# A nanobody on the helical face of an HRDC domain-containing protein

## The covered surface

The nanobody examined here covers a helical face of an HRDC domain-containing protein from Lactococcus formosensis. Nonpolar side chains lie near the middle of this surface, with glutamates and basic residues around them. All structures are models, and every effect on binding described below comes from a calculation on the interface rather than from an experiment.

Target sequence, possibly a single domain of the protein: MNRGLLKMRRLSGGCFAFGLSGDGLAHLLNPKPLLAQPPEFSRADILRFEQELTLFEQLRVWRSHATRRLRERYLGLQVFEVATNFILKRIAHERPHTMEDLDDYGLSEEVLKNYGKEILELIHEAD

Starting nanobody: EVQLVESGGGVVQPGGSLRLSCVASRIIFRNHAMAWYRQTPGNQRDWLATIISERLKFYADSVKGRFTVSRDNAKNTVYLQMNSLRPEDTALYYCRDEVLDYWGQGTLVTVSS

Computed backbone of the complex, before any changes:
């Protein structure tokens, strides 16, 4: 049986990949080129886009686990309070490799202190 | 059309070990976060472990230190190594793709003397 969160995740698959603000993930769907000839993407470009999406999805699952652990102290904590989707998309695209680099993404000091190394491990393994 | 297939279940004595495998039947598995759950009759599925990457793993307290999750992306396979098994570990064990919300059919583990 699907949970409400998983059902929302399925319903938001397109929404998730392409939030209202538009970003690098939008090019995976090519919404702009549909009115003109789409640009050709090399196999390397396609691989990089797939790796970026994969890292973003890993970060979303990481965020769910981090949120669950933090709820032991912060009742009712939401996943976006740990890290917004925009923060995760930026991380997946830019791949900060140090805690110092990661500090610039708007994560709270508590998230960075307790979980920053987990984020960096995912980034390091994605490379 | 089952996309995830668990195997490796069976009957083992208390204190024994088993290794479960979960094979993805198509390429949706590479680098997806994968999880293991178990279920006894009349109860909800209990989360056991999640592997997000080869190194980033999470475990339920009830199995921490006894169970280890791992993956072999070249084979589209996730493993659950279960050591120091107890009768209360008797259950139907499922793997799950946490990104796509796909479940396998399960493999039965029975721990009895």
């Amino acid at each position: 049986m699907n949970r409400g969160l998983l059902k929302m995740r399925r319903l938001s698959g397109g929404c998730f990949a392409f939030g209202l603000s538009g970003d690098g993930l939008a090019h995976l769907l090519n919404p702009k080129p549909l009115l003109a000839q789409p640009p050709e993407f090399s196999r390397a470009d396609i691989l990089r886009f797939e790796q970026e999406l994969t890292l973003f999805e890993q970060l979303r699952v990481w965020r769910s686990h981090a949120t669950r652990r933090l709820r032991e102290r912060y009742l009712g904590l939401q996943v976006f309070e740990v890290a917004t989707n925009f923060i995760l998309k930026r991380i997946a695209h830019e791949r900060p490799h140090t805690m110092e680099d990661l500090d610039d993404y708007g994560l709270s000091e508590e998230v960075l202190k307790n979980y920053g190394k987990e984020i960096l491990e995912l980034i390091h393994e994605a490379d | 059309e089952v996309q995830l297939v668990e195997s490796g279940g069976g009957v083992v004595q208390p204190g024994g070990s088993l290794r479960l495998s979960c094979v993805a039947s198509r390429i949706i598995f590479r680098n997806h976060a994968m999880a293991w759950y178990r279920q006894t009759p009349g109860n909800q599925r209990d989360w056991l472990a999640t592997i997000i990457s080869e190194r980033l793993k999470f475990y339920a307290d009830s199995v921490k230190g006894r169970f280890t999750v791992s993956r072999d992306n070249a084979k589209n396979t996730v493993y659950l190594q279960m050591n120091s098994l107890r009768p209360e570990d008797t259950a139907l064990y499922y793997c799950r793709d946490e990104v796509l919300d796909y479940w396998g059919q399960g493999t039965l583990v029975t721990v009895s003397s």

Residues are numbered sequentially along each chain, not by an antibody scheme. In the starting model, the binder's CDR2 reaches across target Q58, V61, W62 and L122 to H65 and R69 on one side and to E118, E121 and E125 on another. CDR1 meets target T54, Q58 and V61, CDR3 touches target E57, and framework W47 rests against target H65 and R68. All substitutions are in the binder, and each variant is built on and compared with the current lead, initially the starting nanobody.

## CDR3 and the CDR2 flank

L100I, in CDR3, is predicted to be harmless, with no appreciable gain, and the lead is unchanged. Neither leucine nor isoleucine keeps a steady contact with the target, so moving the side chain's branch point probably matters little. Nearby, binder E98 settles against target V61.

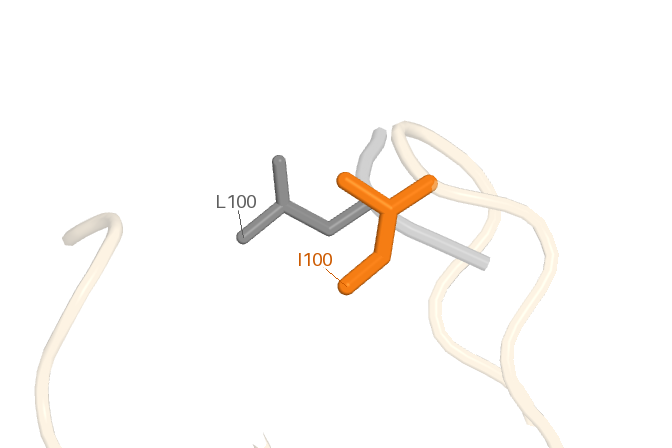
L100I, with no target residue near enough to draw; close-ups show old side chains in gray, new ones in orange and target residues in blue. Dashes in these pictures mark polar contacts in a single prediction; only those that persist from model to model count as bonds in the text.

R55Y/E98W/V99Q comes out far behind in the prediction and is discarded. In the lead, R55 of CDR2 lies along target E121 and E125, while in CDR3 E98 grazes target V61 and V99 touches target E57. The variant cannot be placed reliably on the target. Removing a positive charge beside glutamates and adding a bulky tryptophan are both plausible costs, but their effects cannot be separated.

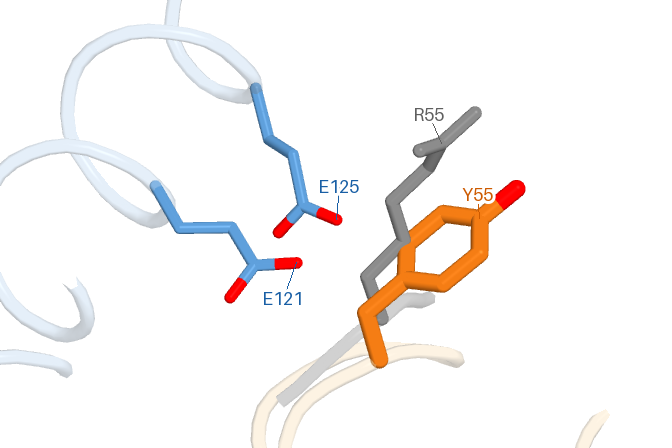
R55Y beside target E121 and E125.

With F58K in CDR2, predicted affinity decreases sharply, and the lead stays as it is. The phenylalanine lies against target H65, R69 and E118, whereas the lysine variant has no dependable binding geometry. Lysine might seem a natural partner for E118, but it probably brings its charge too near R69 and offers H65 a poorer nonpolar surface.

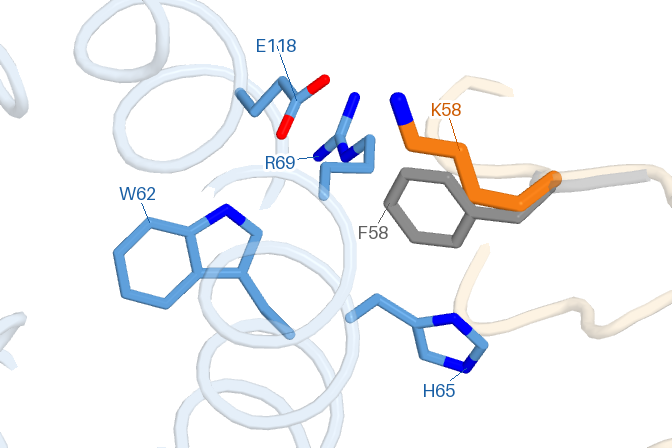
F58K, overlaid on the earlier design's pose, with target W62, H65, R69 and E118.

S53N/L56P/D101H is expected to reduce affinity and is not retained. In CDR2, N53 keeps the serine's hydrogen bond to target E125 and adds one to target Q58, and binder R55 gains a salt bridge to target E121. However, P56 touches target L122 without reaching E118 as leucine does, and the backbone of binder I52 loses its hydrogen bond to target Q58. Position 101 in CDR3 has no lasting contact either way. The new polar bonds apparently fail to offset the disturbance to CDR2.

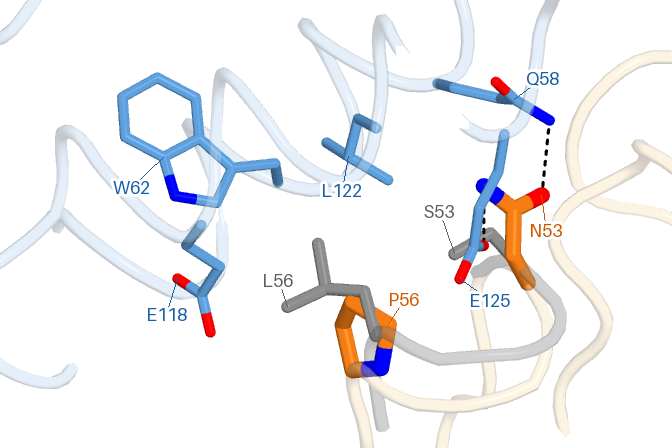
S53N and L56P among target Q58, W62, E118, L122 and E125.

## Around target Q58 and V61

A33P, in CDR1, is expected to enhance affinity greatly, and this variant becomes the current lead. Alanine touches only target V61, while the proline ring lies against target Q58 as well. Binder R55 also forms a salt bridge with target E121. Proline probably helps by supplying more nonpolar surface in a compact shape, and its restricted backbone may steady the end of the loop.

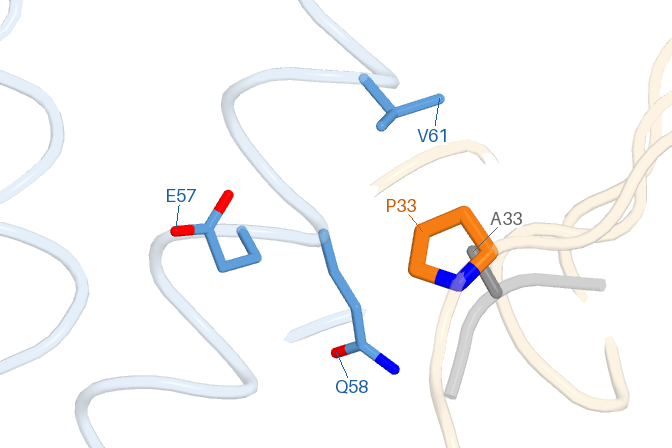
A33P next to target E57, Q58 and V61.

Predicted affinity decreases steeply for P33D/I52H/R55T, which is dropped. In the lead, P33 covers target Q58 and V61, I52 sits among target Q58, V61, W62 and L122, and R55 pairs with target E121. No trustworthy complex emerges for the variant. Polar groups in a largely nonpolar patch would be costly to strip of water, and threonine cannot form the salt bridge, so any of the substitutions could contribute.

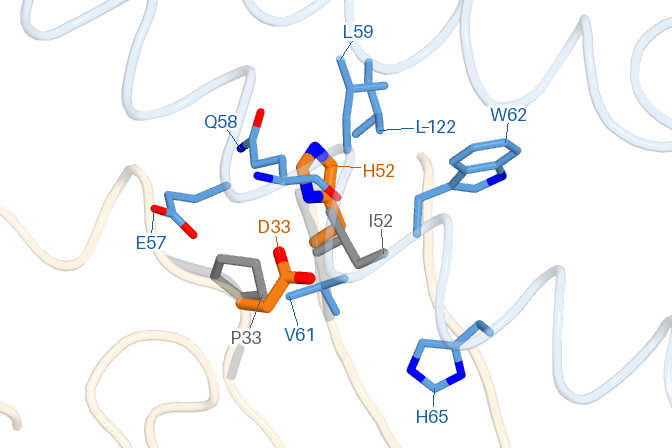
I52H and P33D, overlaid on the earlier design's pose, near target Q58, V61, W62 and L122.

R26A/I52T/S53G comes out behind in the prediction, leaving the lead in place. Position 26 in CDR1 has no steady contact before or after. T52 hydrogen-bonds to the backbone of target Q58 and still touches V61, but gives up the isoleucine's contacts with target W62 and L122. G53 lacks the hydroxyl that bonds to target E125. Binder F58 trades target E118 for W62, and binder E54 meets target E125. The smaller CDR2 side chains probably leave the site less well filled.

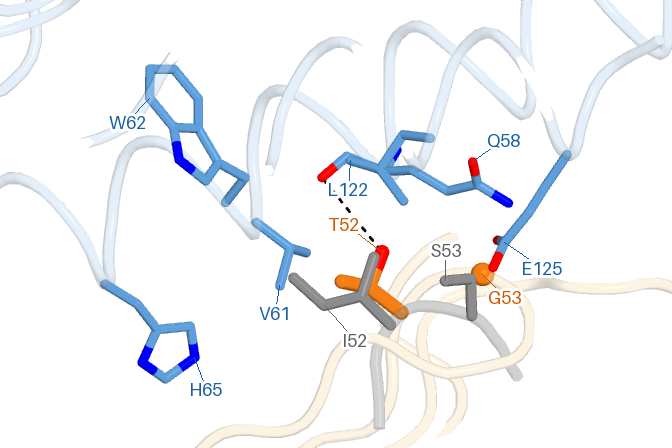
I52T and S53G facing target Q58, V61, W62, L122 and E125.

R26Q leaves predicted affinity essentially unchanged and is not adopted. Neither side chain engages the target persistently, so the positive charge here seems dispensable. This also suggests that the preceding variant's loss arises in CDR2.

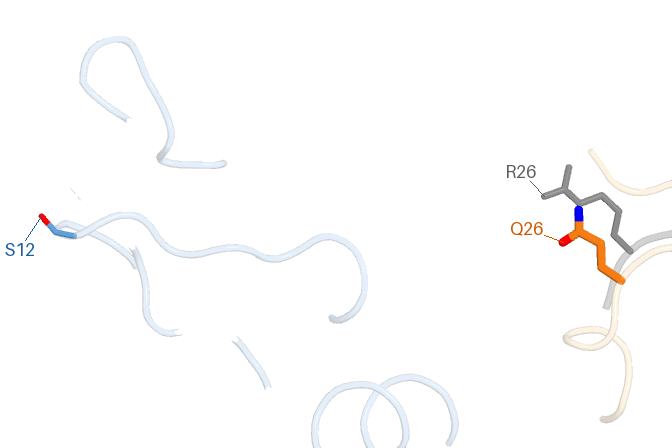
R26Q with target S12.

N31S/I52L/L56P is predicted to be very harmful and is set aside. S31 in CDR1 preserves the backbone hydrogen bond to target Q58 and touches T54. L52 still meets target V61, W62 and L122 but no longer holds Q58, and P56 again loses target E118.

The whole nanobody also shifts. Binder F58 leaves target R69 and E118 for W62 and Y115, binder R55 no longer lies along target E121, and binder D61 forms a salt bridge with target R69. A changed CDR2 shape may drive this movement, although no substitution is isolated here.

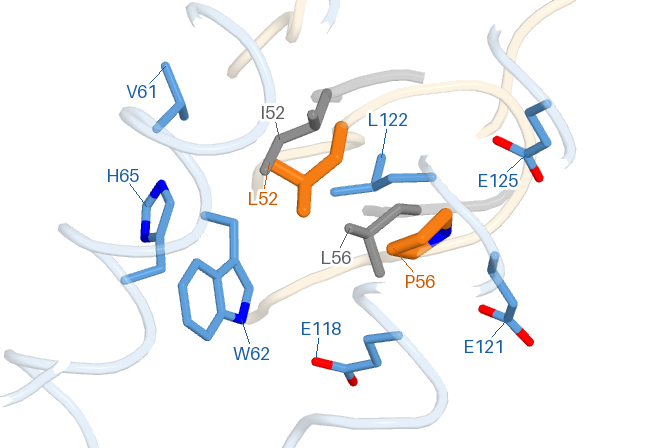
I52L and L56P near target V61, W62, E118 and L122.

## Target H65 and the edges of the site

The CDR2 variant T50L/L56G/F58V falls far behind in the prediction and is not kept. In the lead, T50 touches and hydrogen-bonds to target H65, L56 spans target E118 and L122, and F58 covers target H65, R69 and E118. The variant's placement is too uncertain to interpret, but losing a hydroxyl while shrinking two hydrophobic side chains would plausibly loosen this flank.

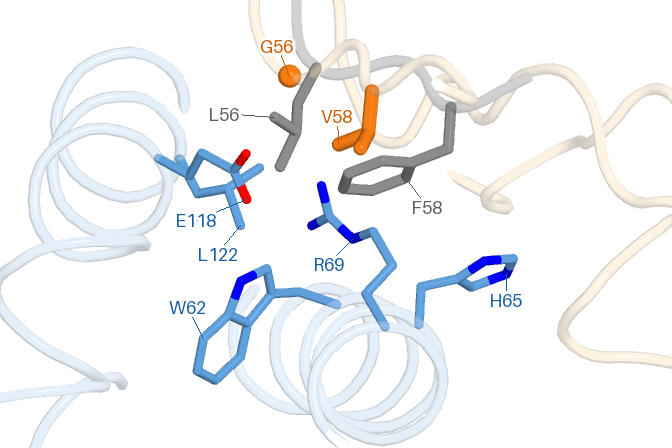
F58V and L56G opposite target W62, H65, R69, E118 and L122.

Predicted affinity increases with R30K/N31G/F58L, and all three substitutions pass into the new lead. Position 30 in CDR1 makes no steady contact in either form, and G31 keeps the backbone hydrogen bond to target Q58. L58 retains target H65 but lets go of R69 and E118, while binder E98 gains a hydrogen bond to H65. Leucine may give the histidine nonpolar cover while allowing the glutamate to approach, though the gain belongs to the combination.

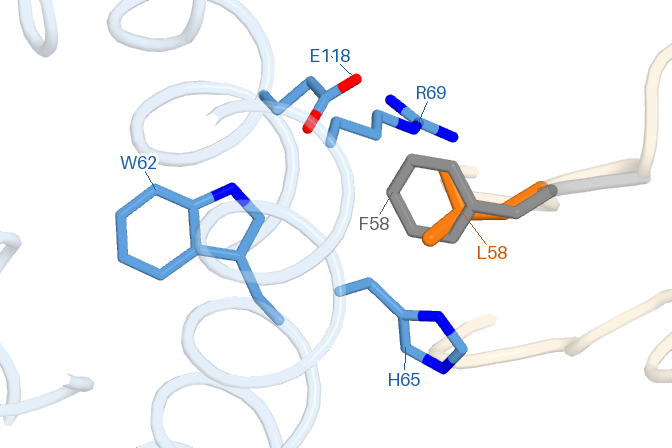
F58L with target W62, H65, R69 and E118.

The reversion G31N is predicted to be neutral, so the lead keeps glycine. Asparagine touches target T54, while the backbone hydrogen bond to target Q58 is not seen in this model. The tie suggests that the preceding gain owes more to F58L or R30K than to the glycine.

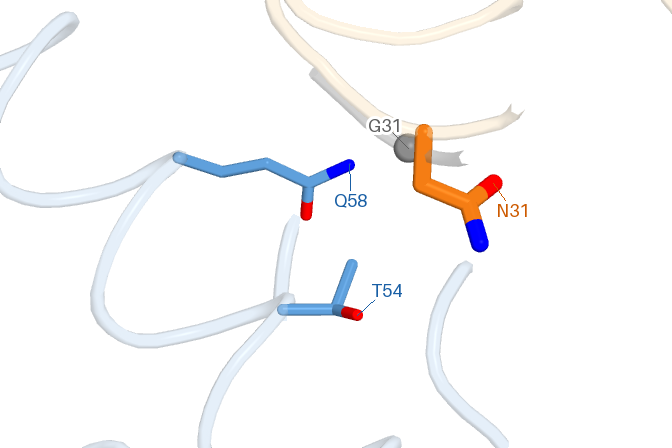
G31N beside target T54 and Q58.

G31W/S53N/R55L is expected to reduce affinity substantially and is rejected. W31 keeps the backbone bond to target Q58 and adds contact with target T54 and E57, and L55 spreads over target E121, H124 and E125. Yet positions 53 and 55 no longer hydrogen-bond to target E125, the backbone of binder E54 loses its bond to the same glutamate, and binder V99 leaves target E57. Added surface contact seems a poor replacement for the hydrogen bonds that satisfy this carboxylate.

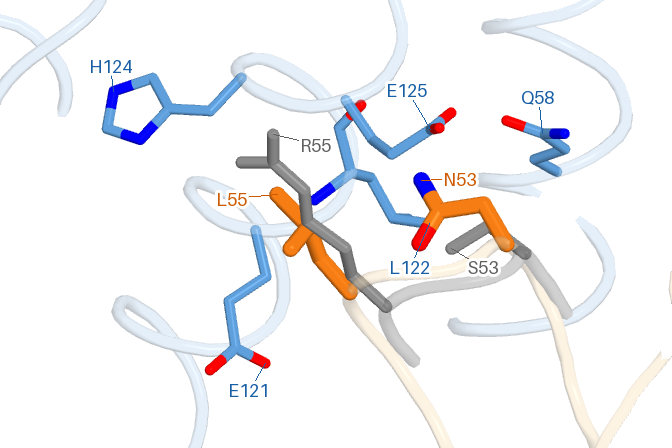
R55L and S53N near target Q58, E121, H124 and E125.

L56P alone is predicted to be strongly harmful, and the lead retains leucine. Once more, proline keeps target L122 and loses E118. Binder I52 also loses its backbone bond to target Q58 and its contact with V61, and binder D61 comes close to the like-charged target E72. Proline has a shorter reach and no backbone NH, so it probably both uncovers the target and distorts CDR2. It may therefore account for part of the loss in both earlier variants that contain it.

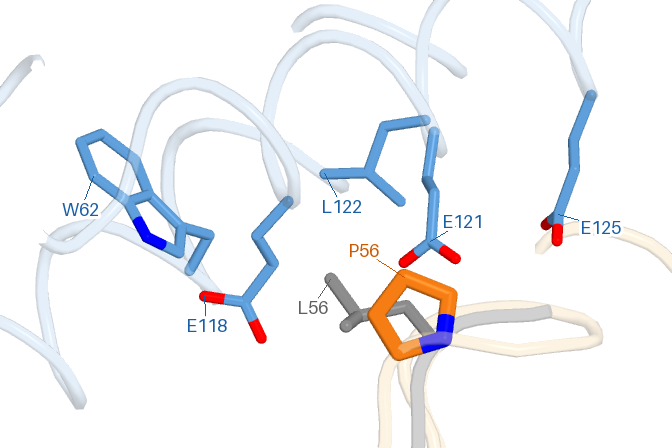
L56P among target W62, E118, E121, L122 and E125.

## The three loops across the face

With E98F in CDR3, predicted affinity decreases, so the glutamate stays. Both side chains touch target V61, but phenylalanine cannot hydrogen-bond to target H65. The backbone bond from binder G31 to target Q58 also disappears. Despite the neighbouring valine, a polar partner for the histidine appears more useful here than an aromatic ring.

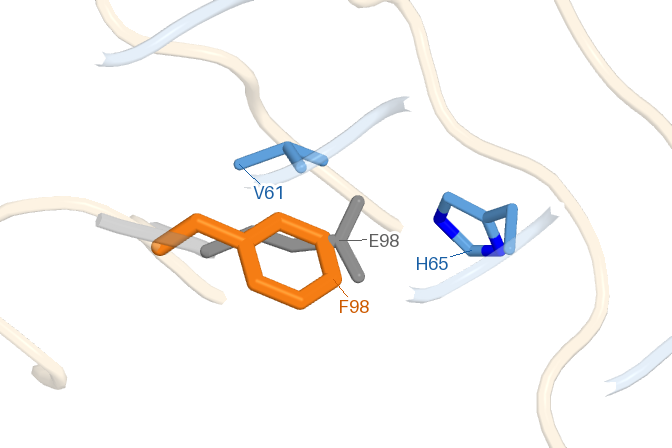
E98F with target V61 and H65.

The CDR1 variant F29V/G31N/H32R comes out ahead in the prediction and takes over as the current lead. Positions 29 and 32 have no steady target contact before or after, and N31 makes the same backbone bond to target Q58 as glycine. The new interaction is in CDR3, where the backbone of binder V99 hydrogen-bonds to target R60. Since G31N alone is predicted to be neutral, F29V or H32R may act indirectly on the loops, but the contacts do not show how.

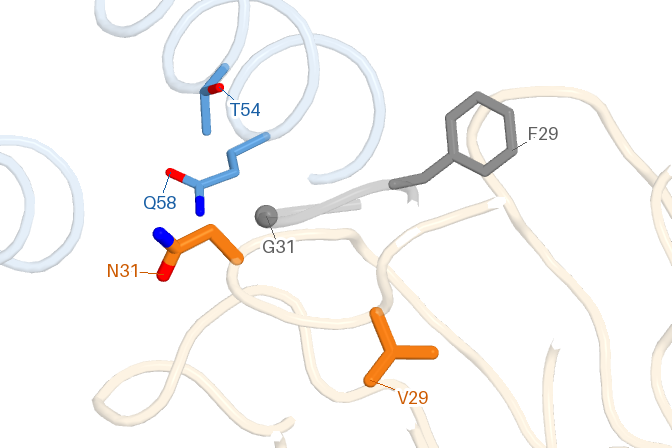
G31N and F29V, with target T54 and Q58.

For I52Y/L56W/L58Q, all in CDR2, the expected reduction in affinity is large, and the lead stands. Y52 keeps the isoleucine's partners and W56 adds target E121 to the leucine's, but the glutamine at binder position 58 only brushes target W62, H65, R69 and E118. Binder T50 no longer rests against target H65, binder E54 loses its backbone bond to target E125, and binder R55 loses a salt bridge to target E121. The larger rings may displace the loop, the glutamine may cover H65 poorly, or both.

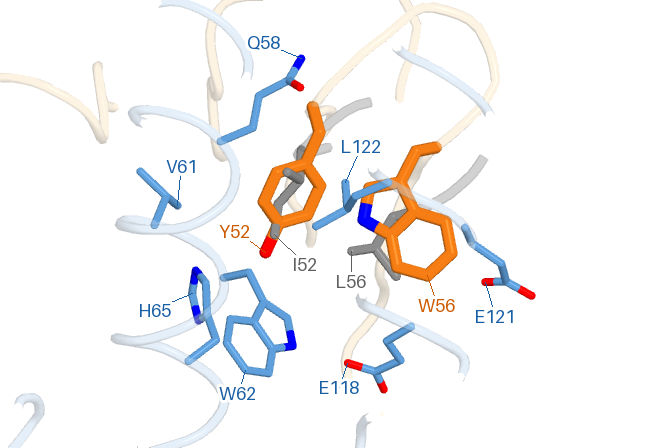
I52Y and L56W against target Q58, V61, W62, E118, E121 and L122.

N31G/M34F/L100E is predicted to be neither helpful nor harmful and is not carried forward. G31 maintains the backbone hydrogen bond to target Q58, which needs no side chain. Positions 34 in CDR1 and 100 in CDR3 remain without steady target contacts, which probably explains their tolerance.

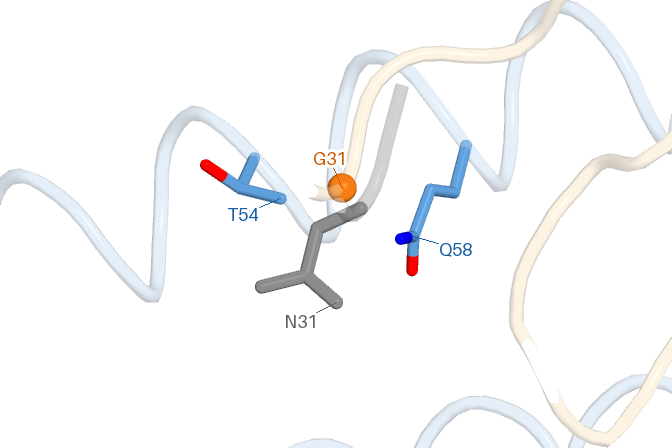
N31G beside target T54 and Q58.

## What the surface asks of a binder

The best design overall carries F29V/R30K/H32R/A33P/F58L. Its interface is modelled with confidence, and it comes out far ahead of the starting nanobody in the prediction.

Final nanobody: EVQLVESGGGVVQPGGSLRLSCVASRIIVKNRPMAWYRQTPGNQRDWLATIISERLKLYADSVKGRFTVSRDNAKNTVYLQMNSLRPEDTALYYCRDEVLDYWGQGTLVTVSS

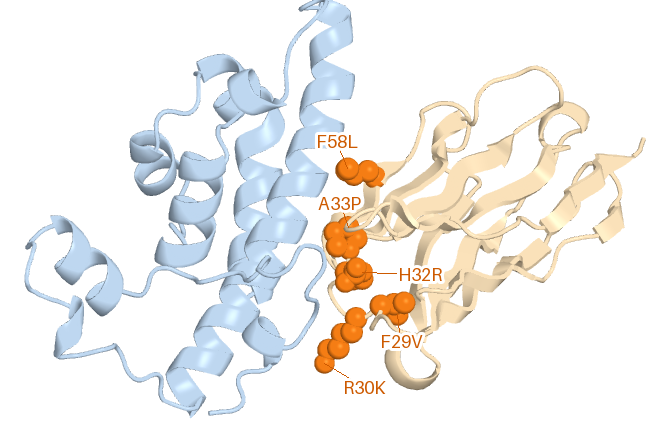
The final complex, with the target in pale blue, the binder in pale orange and side chains that differ from the start as orange spheres.

The predictions favor compact nonpolar side chains over the middle of the site. Proline at binder position 33, against target Q58 and V61, gives the clearest individual gain. Binder I52 covers target Q58, V61, W62 and L122, and every variant replacing it falls behind, although each includes other substitutions. Binder L56 extends this cover to target E118 and L122.

Around that centre, the favored designs match the target's polar groups. Target H65 receives nonpolar contact from binder W47 and L58 and hydrogen bonds from binder T50 and E98. Target E125 is held by binder S53 and the backbone of E54 and R55, whose positive side chain pairs with target E121. The binder's backbone also bonds to target Q58 at positions 31 and 52, and to target R60 at position 99. Position 31 accepts glycine or asparagine, and positions 26 and 100 appear permissive.

The predictions most directly disfavor proline at binder position 56, lysine at 58 and phenylalanine at 98. Evidence from combined substitutions also argues against placing polar or charged groups in the nonpolar centre, hollowing out or crowding CDR2, and giving up the hydrogen bonds to target E125 for extra bulk.